# Editing a minibinder against a bacterial DUF4258 protein

The target is a DUF4258 domain-containing protein from bacteria.

Target sequence: MKKEFGLHWIKNKILTKEYECSSHAEEERESEKITLDDIEQSIINGEILEHYPDDQRGECCLLLGYNKEGYPTHIVCGRTISDKLRIITVYIPSLPKWLDEKTRRR

Starting binder sequence: QRRRRDWIRALFLNPDGPAARAFIRATEEEARRRGVTVDVRRLVARFRPSGPTPNSEHYFAHAVYRALRR

Folding the sequences together gives this model.
């Protein structure tokens, strides 16, 4: 029986290294110089900001985490068909869309 | 998502371009709403002489958020 998709499941998949990055996420993290360690740290200390249970890409959520230097990172996470964590996209929150690291502009 | 990165990157490369002006306008509008003063062009000038270094966009984005919290 598959575990419920949520923060506990996500953090467990990071701790057990049962995750993969999409090609889009790999391109974005390389462009921003975000390491896999930064992503793992951000998820381990992270929180869910938005949950998308019915997204066309499948159930996913937006996480806010912080790297070792304390800078915020947004990570969109989903689940693969083989029950691994999928890192769909990674980016640095900024204006105009985000008023701060947690607040989406209306 | 490309828009967010494109705007910051464009601000460093072309501070008088349309993406840069849109970012500056959005930041100044939010500063007015909060009752604080943010000199976005001065912040750009501080980070721009460093050039496109690793995490420079990350540091700049964070510096803007800190300025808005004053």
């Amino acid at each position: 029986m598959k575990k419920e998709f949520g923060l506990h499941w996500i953090k467990n998949k990071i701790l057990t290294k049962e995750y993969e990055c999409s090609s889009h996420a790999e391109e974005e993290r390389e462009s921003e110089k975000i390491t896999l360690d930064d992503i793992e740290q951000s998820i381990i200390n992270g929180e869910i900001l938005e949950h998308y249970p019915d997204d066309q890409r499948g159930e996913c959520c937006l996480l806010l985490g912080y790297n070792k230097e304390g800078y915020p990172t947004h990570i969109v996470c989903g689940r693969t068909i083989s029950d691994k964590l999928r890192i769909i996209t990674v980016y640095i929150p900024s204006l105009p869309k985000w008023l701060d690291e947690k607040t989406r502009r209306r | 998502q490309r828009r967010r990165r494109d705007w910051i990157r464009a601000l460093f490369l072309n501070p008088d371009g349309p993406a840069a002006r849109a970012f500056i306008r959005a930041t100044e509008e939010e500063a007015r709403r909060r009752g604080v003063t943010v000199d976005v062009r001065r912040l750009v000038a501080r980070f721009r002489p460093s050039g496109p270094t690793p995490n420079s966009e990350h540091y700049f984005a964070h510096a803007v958020y800190r300025a808005l919290r004053r």

All structures and changes in binding described here are predicted by computation, not measured.

## Design 1

What happens when the starting binder, our first reference, takes two edits, tyrosine 59 to arginine and alanine 61 to asparagine?

The pair is predicted to boost binding and is carried into a new reference. Ala61 only grazes the target's Ile92, Pro93 and Ser94, whereas Asn61 hydrogen-bonds to the Pro93 backbone and rests against Ser94. Arg59 lies against target Tyr71, as the tyrosine did. The added hydrogen bond is a plausible cause, but neither edit is tested alone.

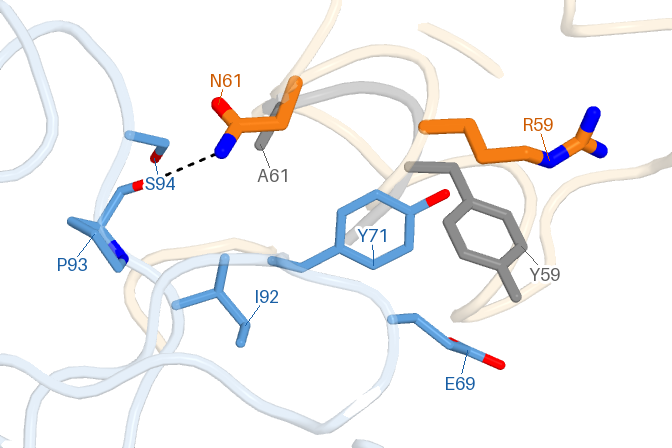
Alanine 61 to asparagine and tyrosine 59 to arginine near target Tyr71, Pro93 and Ser94, with old side chains gray, new ones orange and target residues blue. Only one of the repeated predictions is pictured each time, with dashes for its possible hydrogen bonds; the text counts only contacts that most of the models share.

## Design 2

How does the binder fare with histidine 58 to methionine and asparagine 61 to histidine?

It scores far below the reference, and both edits are dropped. In the reference, His58 sits against target Tyr71 and Ile92, while Asn61 bonds to the target's backbone. The variant cannot be placed reliably, so we can only infer that one or both replacements disturb these contacts.

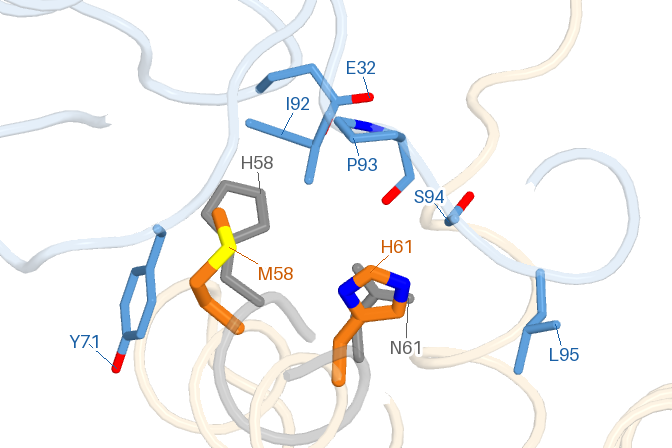
Histidine 58 to methionine and asparagine 61 to histidine, with target Tyr71, Ile92, Pro93 and Ser94.

## Design 3

What follows from changing alanine 26 to valine and tyrosine 65 to glutamate?

The combination is computed to be highly unfavorable and is set aside. Ala26 normally touches target Pro96. Tyr65 nestles into the same target loop, hydrogen-bonding to the backbone of Pro93, Ser94 and Trp98 and touching Leu99 and Asp100. No dependable pose emerges for the variant. Glutamate would replace a broad ring with a negative charge near target Asp100, though the bulkier valine could also contribute.

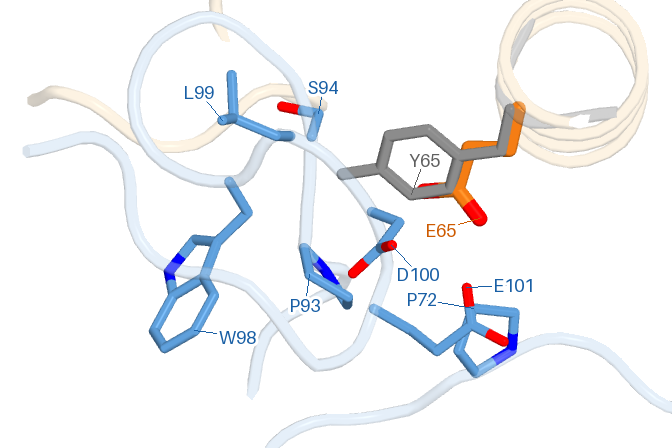
Tyrosine 65 to glutamate, laid onto the reference pose, with target Pro93, Ser94, Trp98 and Asp100.

## Design 4

What is the effect of asparagine 55 to arginine?

The design scores about level with the reference, so Asn55 stays. The asparagine has no lasting target partner, while Arg55 forms a salt bridge with target Glu69. Binder Arg34 also gains one with target Asp100. These charge pairs may only just repay the cost of shedding water and holding flexible side chains still.

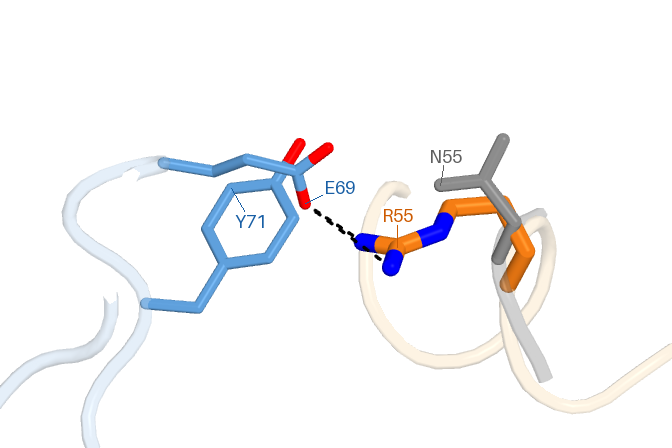
Asparagine 55 to arginine, with target Glu69 and Tyr71.

## Design 5

Where do arginine 34 to lysine and tyrosine 65 to phenylalanine leave the binder?

It comes out far behind in the prediction, and the reference stands. Arg34 ordinarily hydrogen-bonds to the backbone of target Leu99. Lysine keeps the charge but changes the bonding geometry, and phenylalanine keeps the ring of Tyr65 but lacks its hydroxyl. Lost bonds to the target backbone are a reasonable guess, although the variant's pose is uncertain and either edit could be responsible.

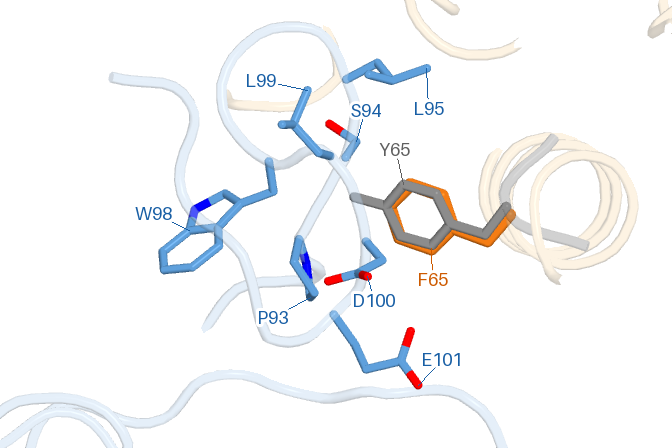
Tyrosine 65 to phenylalanine, with target Pro93, Ser94, Trp98 and Leu99.

## Design 6

What comes of pairing tryptophan 7 to leucine with tyrosine 65 to tryptophan?

These edits are predicted to diminish binding sharply, and the pair is discarded. In the reference, Trp7 leans on target Pro96 and Tyr65 bonds to the backbone of that loop. The variant has no trustworthy placement. A tryptophan at 65 may be unable to reproduce the tyrosine's bonds, but this design cannot separate the two edits.

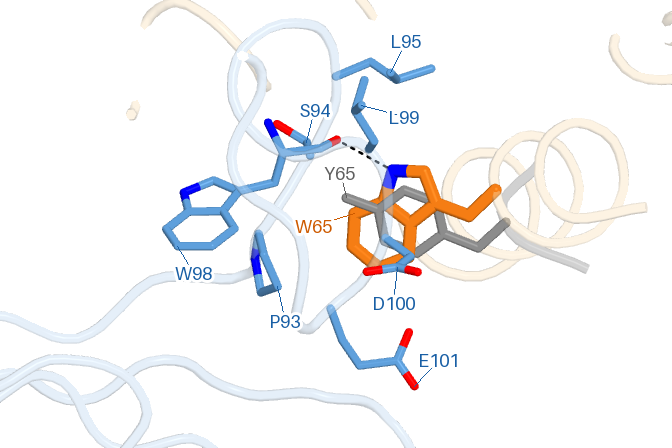
Tyrosine 65 to tryptophan, with target Pro93, Ser94, Trp98 and Asp100.

## Design 7

How do histidine 58 to alanine and asparagine 61 to serine compare with the reference?

Together they score far below it and are not kept. Alanine lacks the ring that meets target Tyr71 and Ile92, and serine may not reach the target's Pro93 backbone, though there is no reliable pose to confirm this. Taken with design 2, the result suggests that at least one of these positions needs a particular shape and polarity.

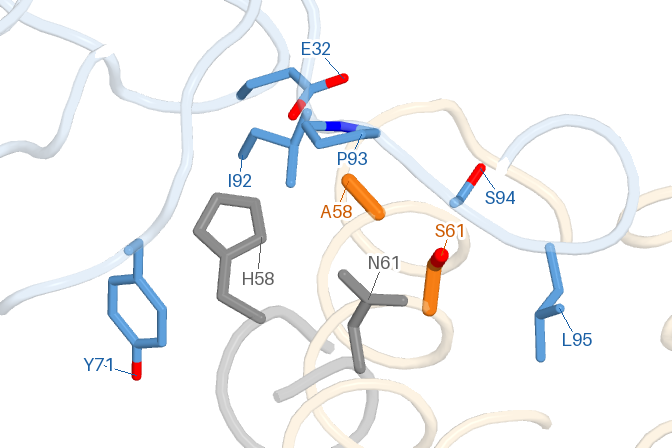
Asparagine 61 to serine and histidine 58 to alanine, with target Glu32, Tyr71, Ile92 and Pro93.

## Design 8

What does tryptophan 7 to leucine do by itself?

The edit is computed to be favorable and enters the reference. Both side chains rest on target Pro96, so the contacts do not explain the gain. The result does point to the tryptophan at 65 as the likely problem in design 6.

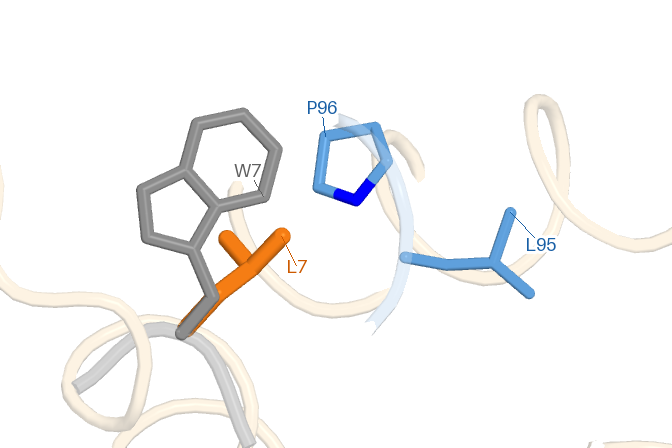
Tryptophan 7 to leucine, with target Leu95 and Pro96.

## Design 9

How does the binder respond to glutamate 30 to tyrosine?

It comes out far behind in the prediction, so Glu30 remains. Although charged at its tip, glutamate has a short hydrocarbon stem, and here it lies against target Leu99. A rigid aromatic ring might not fit that space, but the variant's placement is too uncertain to show a cause.

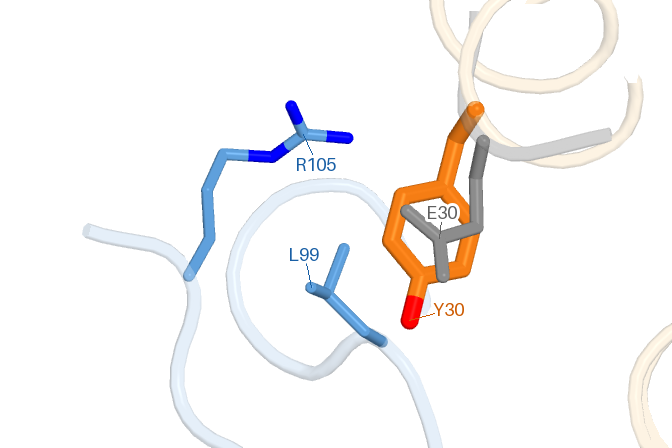
Glutamate 30 to tyrosine, laid onto the reference pose, with target Leu99 and Arg105.

## Design 10

What results from arginine 5 to aspartate together with phenylalanine 23 to tyrosine?

The design scores above the reference and replaces it. Arg5 had a salt bridge with target Glu32 and a hydrogen bond to the target's Ser31 backbone, while Asp5 finds no consistent partner here. Tyr23 keeps the phenylalanine's contact with target Leu95, which binder Tyr65 now touches too. Closer packing around Leu95 may outweigh the lost polar contacts, but the credit cannot be assigned to either edit.

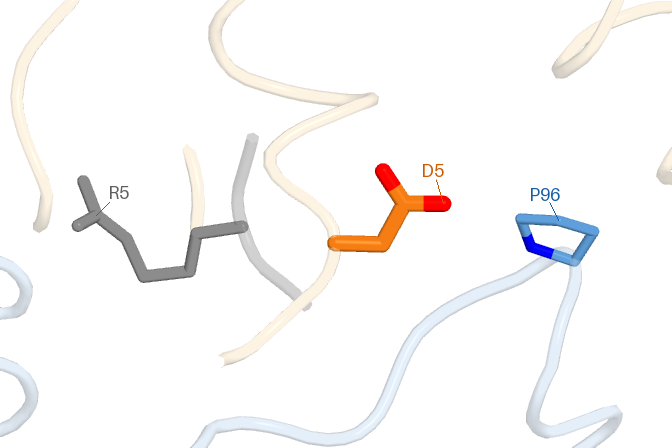
Arginine 5 to aspartate, with the old binder laid onto the new pose and target Pro96 drawn.

## Design 11

What happens if leucine 7 is now changed back to tryptophan?

Predicted binding is essentially unchanged, and Leu7 stays. Either residue sits against target Pro96. Leucine's advantage in design 8 does not reappear, so it may depend on the rest of the binder.

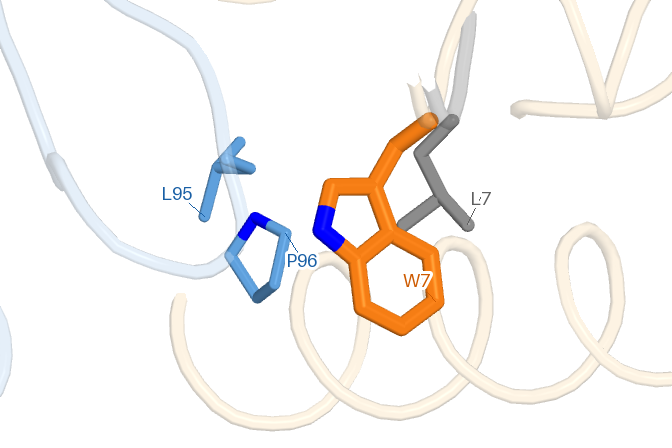
Leucine 7 to tryptophan, with target Leu95 and Pro96.

## Design 12

How does threonine 27 to valine affect the design?

This edit is predicted to boost binding and joins the reference. Thr27 presses against target Leu95, yet Val27 only brushes it, so added contact is not the explanation. Swapping a hydroxyl for a methyl group might instead suit the binder's second helix or its internal packing.

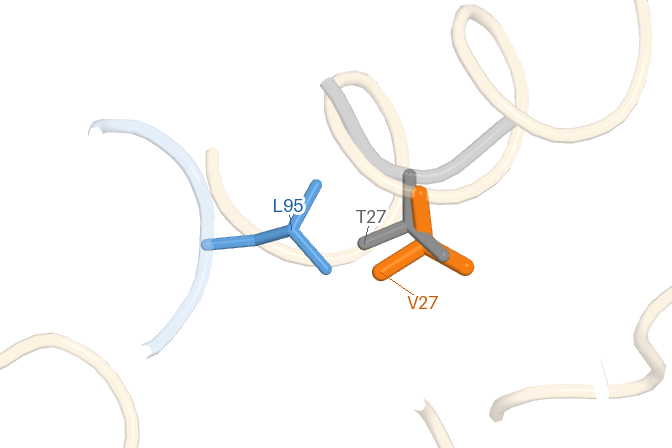
Threonine 27 to valine, with target Leu95.

## Design 13

Where does leucine 7 to arginine place the design?

It comes out about even in the prediction, and the reference keeps leucine. Arg7 lies against target Pro96 just as Leu7 does, presumably using its hydrocarbon stem. This contact seems to accept quite different side chains.

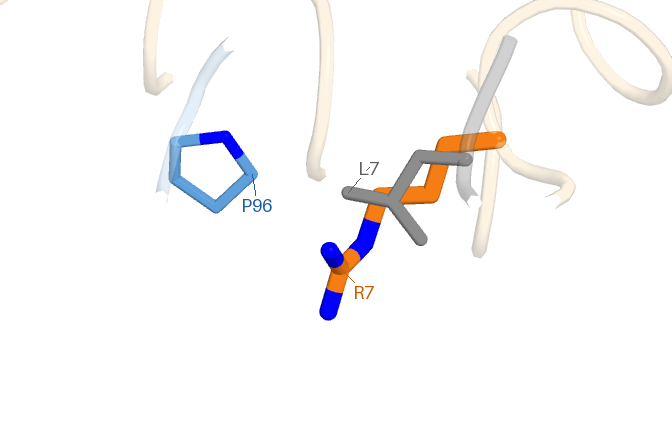
Leucine 7 to arginine, with target Pro96.

## Design 14

What do proline 54 to aspartate and tyrosine 65 to tryptophan do together?

They are computed to be strongly unfavorable, and neither is retained. The binder shifts on the target. Pro54's packing against target Glu32 and Lys33 gives way to a hydrogen bond from the Asp54 backbone to Lys33, and binder His58 loses touch with Glu32. Trp65 still meets target Pro93, Ser94 and Asp100 and reaches Pro72 and Glu101, but it leaves Leu95, Trp98 and Leu99 and makes none of the tyrosine's hydrogen bonds. That loss probably matters, though the edit at 54 may share the blame.

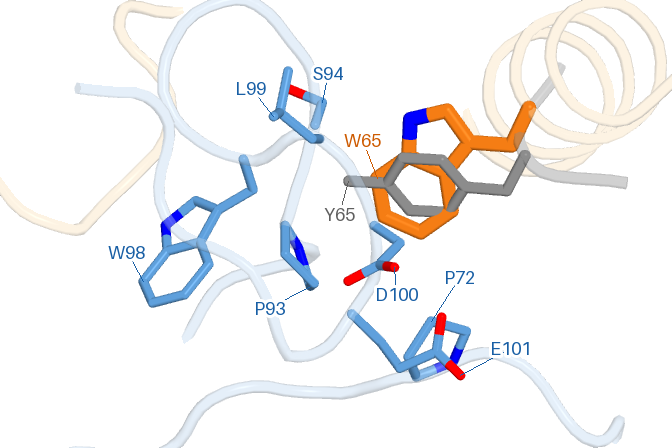
Tyrosine 65 to tryptophan, with target Pro72, Pro93, Ser94, Asp100 and Glu101.

## Design 15

What is the outcome of arginine 9 to asparagine?

The edit is computed to be roughly neutral and is not adopted. Arg9 hydrogen-bonds to the backbone of target Ser31, whereas Asn9 makes no persistent contact. Meanwhile, binder Arg4 is no longer close to target Lys97, nor binder Glu57 to target Glu32. Relief of this like-charge repulsion may offset the lost bond, or the bond may simply be worth little.

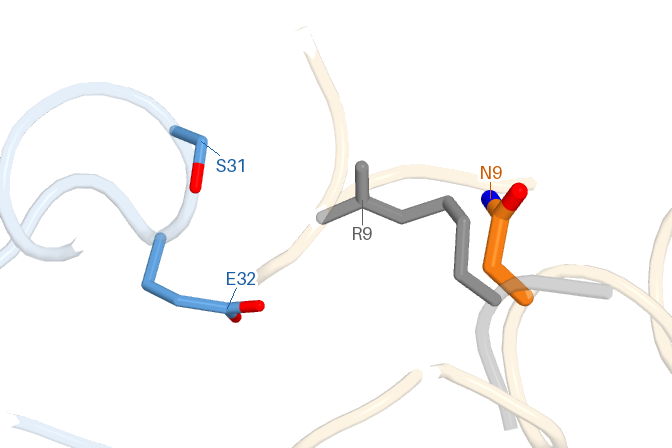
Arginine 9 to asparagine, with target Ser31 and Glu32.

## Design 16

How does the binder fare with tyrosine 65 to glutamine?

The edit is predicted to diminish binding greatly, so Tyr65 stays. Glutamine can form hydrogen bonds, but it is shorter and has no ring to lay against the target loop, and the variant finds no convincing pose. This single edit ties the loss to position 65. With the earlier replacements, it suggests that ring and hydroxyl are needed together.

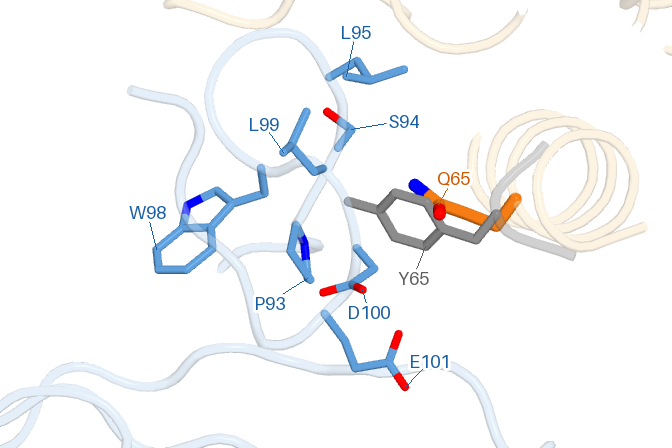
Tyrosine 65 to glutamine, with target Pro93, Ser94, Leu95 and Trp98.

## The best design and what the target favors

Design 12 is the best overall, scoring far above the start with a confidently predicted interface. It carries arginine 5 to aspartate, tryptophan 7 to leucine, phenylalanine 23 to tyrosine, threonine 27 to valine, tyrosine 59 to arginine and alanine 61 to asparagine.

Final binder sequence: QRRRDDLIRALFLNPDGPAARAYIRAVEEEARRRGVTVDVRRLVARFRPSGPTPNSEHRFNHAVYRALRR

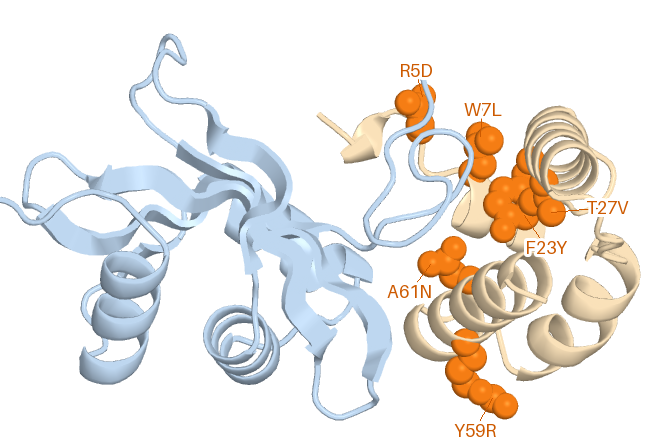
The whole final complex, with the target pale blue, the binder pale orange and side chains that differ from the start as orange spheres.

The predictions favor a binder that grips the target loop from Ile92 to Glu101 through both packing and hydrogen bonds to its backbone. Tyrosine at binder position 65 supplies both. Nearby, the favored pair is an asparagine at 61, whose amide bonds to target Pro93, and a histidine at 58, whose polar ring meets target Glu32, Tyr71 and Ile92. Binder Arg59 and His62 also cover Tyr71, and binder Arg69 pairs with target Glu101, though positions 62 and 69 are untested.

On the binder's second helix, the best-scoring arrangement has an aromatic ring at 23 against target Leu95, a small alanine at 26 against target Pro96, valine at 27, and Glu30 and Arg34 at target Leu99. Position 7 accepts several side chains with nonpolar surface. Binder Asp5 pairs with target Lys97 in the final model, although its separate contribution is unknown.

The predictions argue against replacing Tyr65, putting tyrosine at 30, or changing His58 and Asn61 together. Edits at 26, 34 and 54 remain in doubt because each comes with the loss of Tyr65. An extra salt bridge, such as the one from position 55, need not improve predicted binding.